Antibody mutations against an Elusimicrobiota protein

The target is an S-adenosyl-L-methionine hydroxide adenosyltransferase C-terminal domain-containing protein from an Elusimicrobiota bacterium, possibly just one domain of it.

Target sequence: MTLQNFSYEIKKLGNKKIVVGKYLFSDSFGNIITSLPEEVLNKNKIERYYLTICYKNKPMFKAKIKKCYADVKEKEFLAYVNSIGYIEVAINKANAYEFLKNKIDLTSSEFWLVYE

Starting antibody Fv: VH: DVQLQESGPSLVKPSQTLSLTCSVTGDSVATDYWSWIRKFPGNRLEYMGYVRTERRIAYNPSLKSRISITRDTSKNQYYLDLNSVTTEDTATYYCANTRRNYWGQGTLVTVSA VL: DIVLTQSPATLSVTPGNSVSLSCRASQSIKFLLHWYQQKSHESPRLLIKAASTRMSGIPSRFSGSGSGTDFTLSINSVETEDFGMYFCQQVIQTPFTFGGGTKLEIK

Predicted structure:
Amino acid sequence: MTLQNFSYEIKKLGNKKIVVGKYLFSDSFGNIITSLPEEVLNKNKIERYYLTICYKNKPMFKAKIKKCYADVKEKEFLAYVNSIGYIEVAINKANAYEFLKNKIDLTSSEFWLVYE
Amino acid sequence: DVQLQESGPSLVKPSQTLSLTCSVTGDSVATDYWSWIRKFPGNRLEYMGYVRTERRIAYNPSLKSRISITRDTSKNQYYLDLNSVTTEDTATYYCANTRRNYWGQGTLVTVSA
Amino acid sequence: DIVLTQSPATLSVTPGNSVSLSCRASQSIKFLLHWYQQKSHESPRLLIKAASTRMSGIPSRFSGSGSGTDFTLSINSVETEDFGMYFCQQVIQTPFTFGGGTKLEIK
């Protein structure tokens, strides 16, 4: 059984294809590791993507995909490829898990990767 | 082509600081995770730590009081400093980005009086 | 720290035969295990990421399986260039510890 074969799916949203991932786990800093592997990104255009955190089919939060962690304002969502090659969601100078756990159920949420 | 190259002394005396440089070409140290890993005699590998940004650094707890990993984005280099070395620190030191499978050649550092 | 126990420590094989290498974690690491090969006088090379995903350029005779605490690297029909050390590494939490290695050698 290969867990990675079921980690994401492709859906259509109007004319666009989006890549839909799931919550995997949170790290000790409260960052959210998604099931979206780096391979779904066009490496040369990584900053043209954004990530929408969706709960019950409603877009709740939006994170820009960044190469460099320091380019966002305090308390702003960001996303990036983490040390194990998955898209990770953080809030600058805050704990993303603690912020989100009181607003949505992460285990039933989706992470929509959208290319602009 | 991405290349990593370790440089620094091959011999360090006990109690001194081991300082190594990793020079990176073909990719930027300003993004992603850049690690130091060492291999002891007897083929045991130890993950020493990584740097991503000044706020995103992780060290092996066994080394935490002695280790510093830093970077210089203008030179596209990152560094290992290991203080107060002993003969137990004799190892081959690799700089690496392991998920991208980028490795230096490794540099043997011997700690000896 | 998460301890990875690799077995056997040494595996002697005649080229053409198939082998399995074991890695066991002291606690669940889900599927977050990497397999590396290191030949004499070379740097380590990542073969399999995330338990079962073969890296680009790695021959199809290498495969990985397992999740939780028990993981296996399989080499179908070992070739002479496959001899060397094999290490597993967990990547769920820092420090990203390695197993003690399995030496694959010619019988």

The site spans strands and loops bearing nonpolar and aromatic residues, including Leu24, Phe25, Phe29, Tyr69, Tyr80 and Ile84, along with polar Ser83 and the helical, acidic pair Glu38 and Glu39. All structures and binding effects here are predicted by a model, not observed in experiments. Numbering is sequential along each chain, and residues without a heavy-chain or light-chain label belong to the target.

1. Heavy-chain Arg100 grazes Glu38, light-chain Leu32 rests against Phe25 and Ile84, and light-chain Thr53 brushes Gln4. What does heavy-chain R100I + light-chain L32M+T53I do to the starting baseline? Prediction: Computed binding goes down, and the baseline stays. No reliable bound structure emerges, so contacts cannot explain the loss.

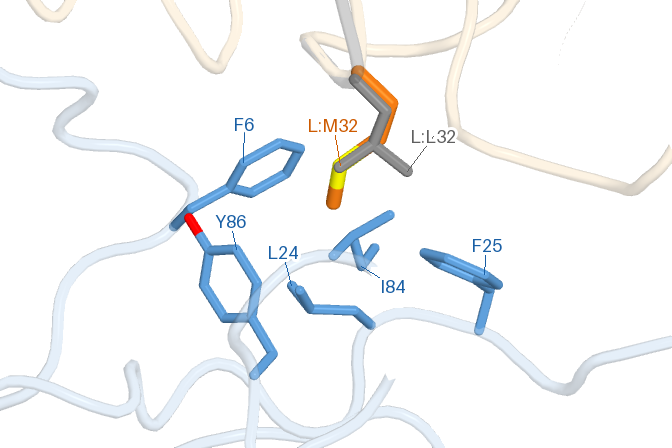
Light-chain L32M, old side chain gray and new orange, with target Phe25, Ile84 and their neighbors in blue. The close-ups each come from a single predicted structure, whose polar contacts are dashed; the text follows the consensus of the predictions, so the two can differ.

2. Heavy-chain Tyr33 lies against Asn82 and Ser83, and light-chain Phe31 against Gln4 and Leu24. Heavy-chain Arg52 touches Tyr80 and hydrogen-bonds to the Lys67 and Val81 backbones. How does heavy-chain Y33R+R52K + light-chain F31V fare? Prediction: A large predicted loss rules it out. Its placement is uncertain, but removing two aromatic rings plausibly costs packing.

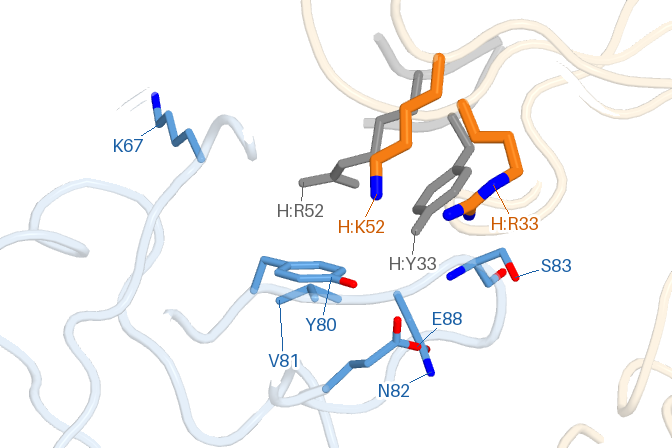
Heavy-chain Y33R+R52K with target Lys67, Tyr80, Val81, Asn82 and Ser83.

3. Heavy-chain Arg56 skims Asn31 and Tyr80, heavy-chain Arg99 pairs with Glu38 and touches Ser83 and Ile84, and light-chain Leu32 meets Phe25 and Ile84. What follows from heavy-chain R56Y+R99K + light-chain L32T? Prediction: The mutations are expected to hurt and are dropped. Without a dependable structure, lost arginine reach and leucine packing are only possible causes.

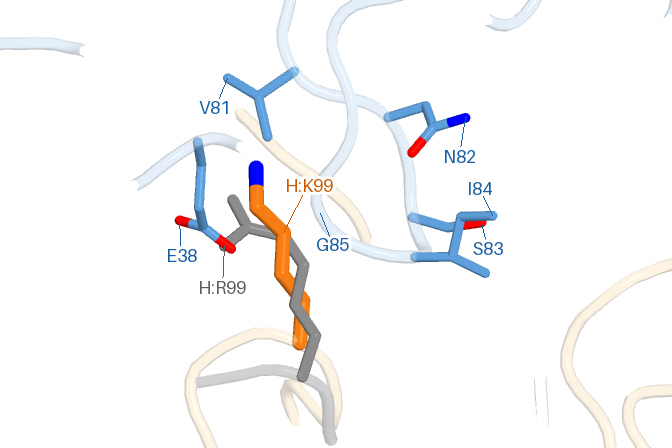
Heavy-chain R99K laid onto the baseline's pose, with target Glu38, Ser83 and Ile84.

4. Heavy-chain Tyr33 contacts Asn82 and Ser83, heavy-chain Arg56 skims Asn31 and Tyr80, and light-chain Val91 touches Ile84. What about heavy-chain Y33F+R56Q + light-chain V91K? Prediction: Computed binding goes up, giving a new baseline. Heavy-chain Phe33 keeps the packing, and heavy-chain Gln56 hydrogen-bonds to Asn31 and Tyr69. Light-chain Lys91 retains Ile84 and bonds to the Ser83 backbone, while light-chain Lys49 gains a salt bridge with Glu38. The added polar contacts may account for the gain.

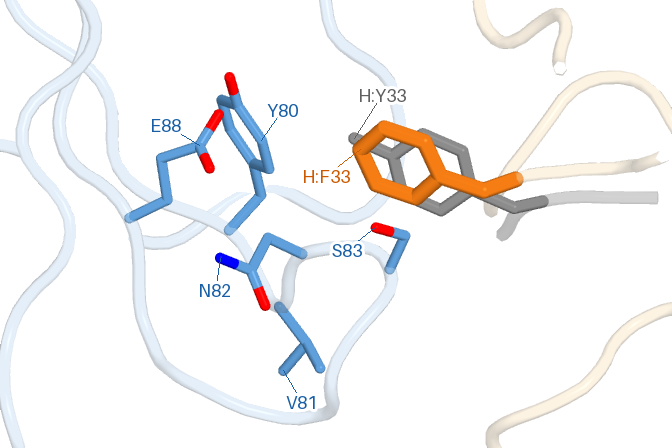
Heavy-chain Y33F with target Tyr80, Asn82 and Ser83.

5. Heavy-chain Arg52 now simply leans on Tyr80, and light-chain Phe96 scarcely reaches Ser83. How does heavy-chain R52F + light-chain F96R compare? Prediction: The pair is predicted to stabilize the complex and is kept. Heavy-chain Phe52 meets Tyr69 and Tyr80, and light-chain Arg96 hydrogen-bonds to Ser83 as light-chain Lys91 loses its backbone bond. A ring probably suits the tyrosines and a donor the serine, though neither effect is isolated.

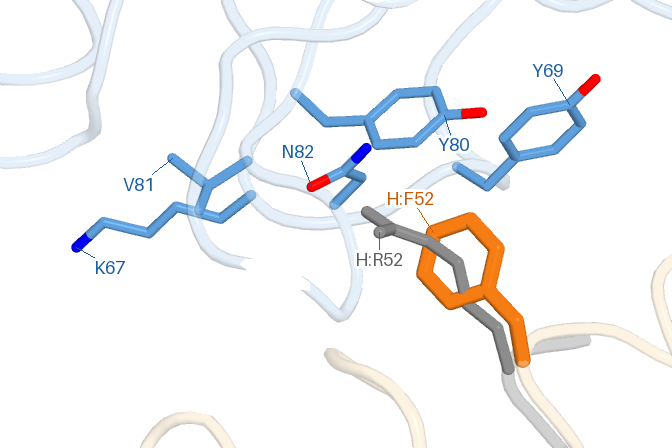
Heavy-chain R52F with target Tyr69 and Tyr80.

6. Heavy-chain Thr31 brushes Lys67 and Cys68, heavy-chain Asp32 has no lasting target contact, and light-chain Lys91 touches Ile84. What does heavy-chain T31V+D32G + light-chain K91V do? Prediction: A predicted gain makes this the baseline. The new residues contact much the same surface. Elsewhere, light-chain Lys30 gains Phe6 and heavy-chain Arg99 loses a hydrogen bond to the Asn82 backbone. These shifts do not clearly explain the gain.

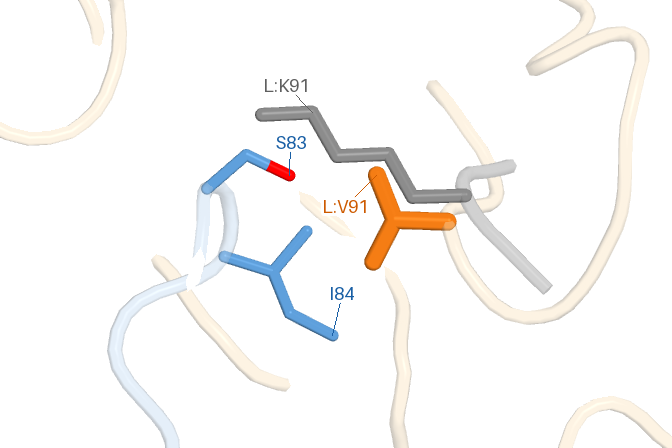
Light-chain K91V with target Ser83 and Ile84.

7. Light-chain Lys30, in CDR-L1, touches Phe6 and hydrogen-bonds to the Leu24 backbone. What happens with light-chain K30I? Prediction: The mutation is predicted to be about neutral, and the baseline stays. Isoleucine holds no steady contact, suggesting that the lysine's interactions add little overall.

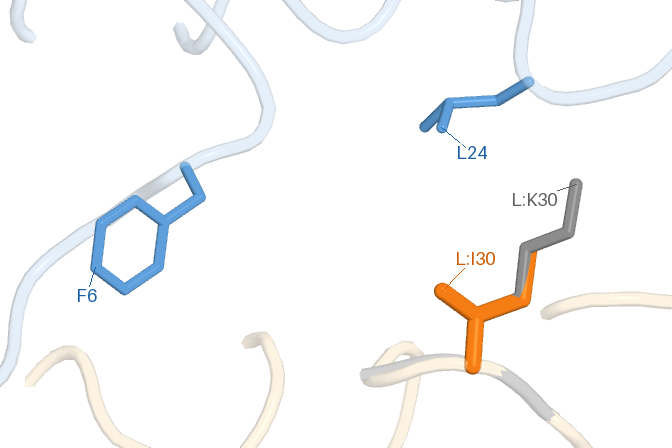
Light-chain K30I with target Phe6 and Leu24.

8. Heavy-chain Ala58, in CDR-H2, sits against Phe29. What is the effect of heavy-chain A58L? Prediction: It is expected to help and joins the baseline. Leucine keeps the Phe29 contact, and heavy-chain Tyr50 now settles against Ser83. The larger nonpolar side chain probably covers the target's ring better.

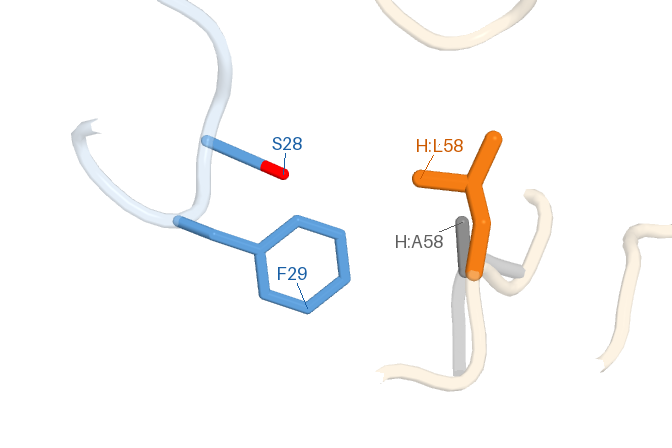
Heavy-chain A58L with target Ser28 and Phe29.

9. Heavy-chain Arg55 touches Lys93, and heavy-chain Arg99 forms a salt bridge with Glu38 while contacting Val81, Ser83 and Gly85. Light-chain Phe31 meets Phe6, Leu24 and Tyr86. How does heavy-chain R55P+R99Y + light-chain F31L fare? Prediction: Computed binding goes down sharply, and the mutant is discarded. Heavy-chain Pro55 touches Tyr69, heavy-chain Tyr99 hydrogen-bonds to Glu38, and light-chain Leu31 disengages. Glu38 gains heavy-chain Arg100 as a partner but loses light-chain Lys49. Disturbed charge pairing and lost aromatic packing may both contribute.

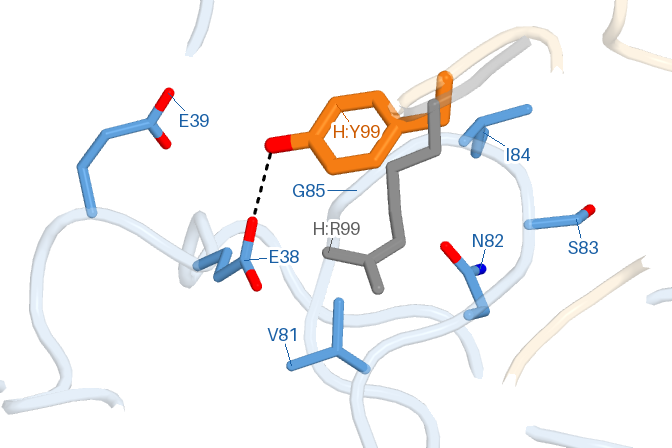
Heavy-chain R99Y with target Glu38, Ser83, Ile84 and Gly85.

10. Heavy-chain Tyr50 rests on Ser83, heavy-chain Leu58 on Phe29, and light-chain Leu32 on Phe25. What comes of heavy-chain Y50L+L58Y + light-chain L32V? Prediction: The set is predicted to destabilize the complex greatly and is dropped. Light-chain Val32 retains Phe25, but both heavy-chain replacements only graze their partners, suggesting a poorer fit along CDR-H2.

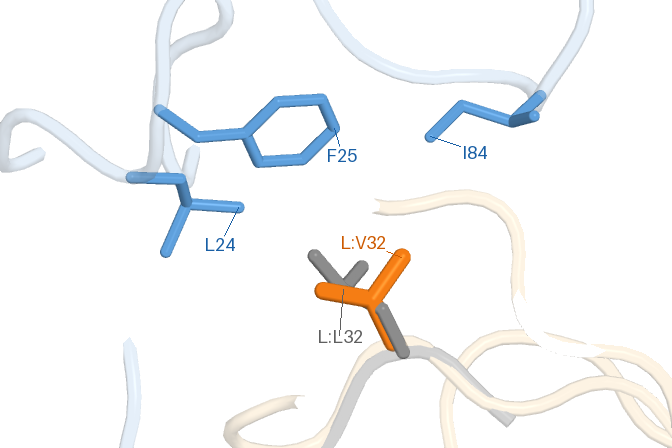
Light-chain L32V with target Leu24, Phe25 and Ile84.

11. Heavy-chain Tyr50 presses against Ser83, to which light-chain Arg96 hydrogen-bonds. What about heavy-chain Y50L + light-chain R96K? Prediction: The predicted loss is large, so the baseline stands. Leucine hardly reaches Ser83, and lysine has no stable contact. Positive charge alone apparently cannot preserve the hydrogen bond, though either mutation could drive the loss.

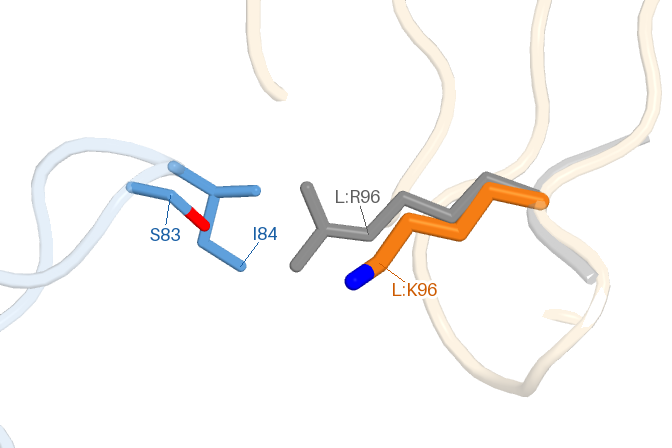
Light-chain R96K with target Ser83 and Ile84.

12. Heavy-chain Phe33 covers Tyr80, Asn82 and Ser83, light-chain Lys30 engages Phe6 and Leu24, and light-chain Ile92 touches Phe25. How does heavy-chain F33E + light-chain K30I+I92G compare? Prediction: It is predicted to be very harmful and is not kept. No trustworthy pose results. Since light-chain K30I alone is about neutral, lost nonpolar packing at the other two positions is the likelier cause.

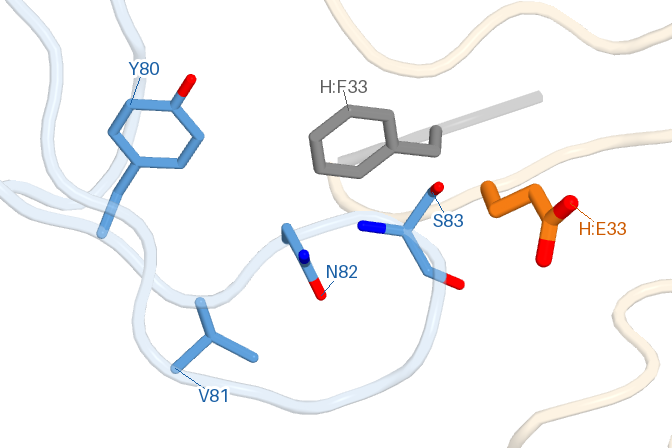
Heavy-chain F33E with target Tyr80, Asn82 and Ser83.

13. Heavy-chain Val31 touches Lys67, light-chain Phe31 meets Phe6, Leu24 and Tyr86, and light-chain Arg96 bonds to Ser83. What does heavy-chain V31L + light-chain F31L+R96H do? Prediction: Computed binding goes down, leaving the baseline unchanged. Heavy-chain Leu31 adds Cys68, but both light-chain replacements lose steady contact, and heavy-chain Gln56 loses its Tyr69 bond. Those losses probably outweigh the extra packing.

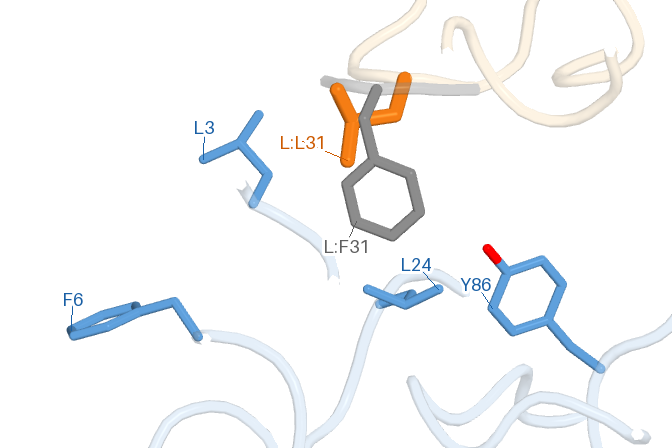
Light-chain F31L with target Phe6, Leu24 and Tyr86.

14. Heavy-chain Phe52 lies against Tyr69 and Tyr80, and light-chain Phe31 against Phe6, Leu24 and Tyr86. What follows from heavy-chain F52M + light-chain F31R? Prediction: The pair is expected to hurt badly and is dropped. Methionine keeps both tyrosines, but arginine finds no steady partner. Although light-chain Leu32 picks up Tyr86, other CDR-H2 contacts with Tyr69 and Phe29 disappear. Flexible side chains may support these patches less well than rings.

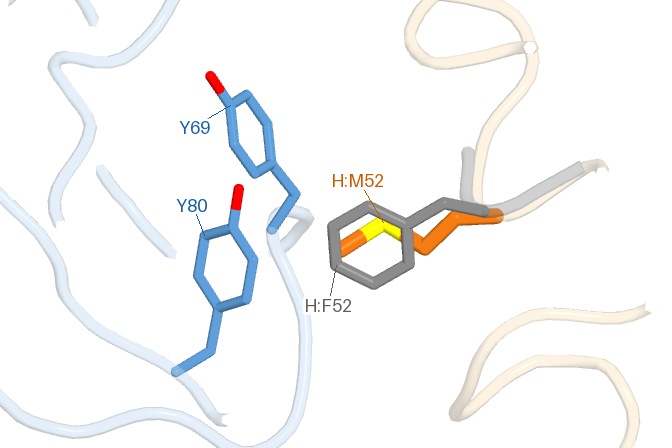
Heavy-chain F52M with target Tyr69 and Tyr80.

15. Heavy-chain Thr53 touches Tyr69, light-chain Lys30 engages Phe6 and the Leu24 backbone, and light-chain Gln93 has no lasting contact. How does heavy-chain T53N + light-chain K30I+Q93K fare? Prediction: It is predicted to be helpful and becomes the baseline. Heavy-chain Asn53 keeps Tyr69, light-chain Ile30 keeps only Phe6, and light-chain Lys93 stays unengaged. Heavy-chain Gln56 loses its Tyr69 bond. The contacts leave this gain unexplained.

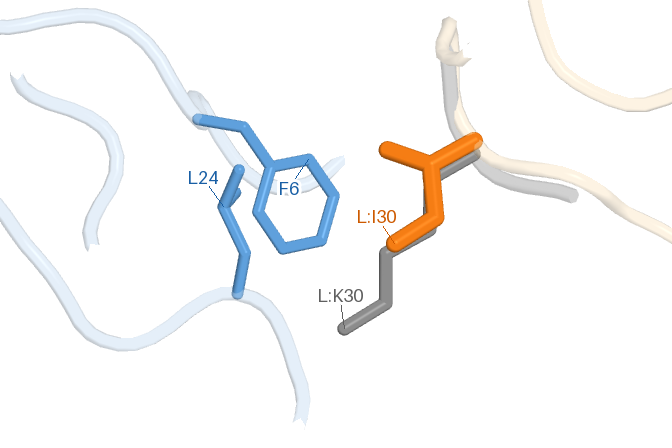
Light-chain K30I with target Phe6 and Leu24.

Mutant 15 is the best overall, with a confidently modelled interface and computed binding far above the start. It carries heavy-chain T31V+D32G+Y33F+R52F+T53N+R56Q+A58L and light-chain K30I+Q93K+F96R.

Final sequence: VH: DVQLQESGPSLVKPSQTLSLTCSVTGDSVAVGFWSWIRKFPGNRLEYMGYVFNERQILYNPSLKSRISITRDTSKNQYYLDLNSVTTEDTATYYCANTRRNYWGQGTLVTVSA VL: DIVLTQSPATLSVTPGNSVSLSCRASQSIIFLLHWYQQKSHESPRLLIKAASTRMSGIPSRFSGSGSGTDFTLSINSVETEDFGMYFCQQVIKTPRTFGGGTKLEIK

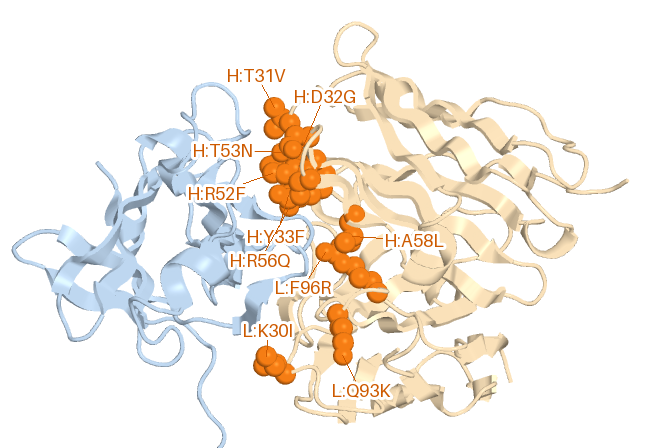
The final complex, with the target pale blue, the binder pale orange and side chains that differ from the start as orange spheres.

The predictions favor nonpolar cover for the target's aromatic patches: heavy-chain Phe33 and Phe52 around Tyr80, heavy-chain Leu58 on Phe29, light-chain Phe31 against Phe6, Leu24 and Tyr86, and light-chain Leu32 and Ile92 on Phe25. Only the gain from heavy-chain Leu58 is shown in isolation.

For the polar surface, they favor heavy-chain Gln56 bonding to Asn31, heavy-chain Tyr50 and light-chain Arg96 at Ser83, and positive heavy-chain Arg99 and light-chain Lys49 by the acidic pair. Light-chain position 30 tolerates lysine or isoleucine.

Judging from combined mutations, the predictions disfavor charge at heavy-chain position 33, removing the ring from light-chain Phe31 or heavy-chain Tyr50, and replacing heavy-chain Arg99 or light-chain Arg96, even with lysine.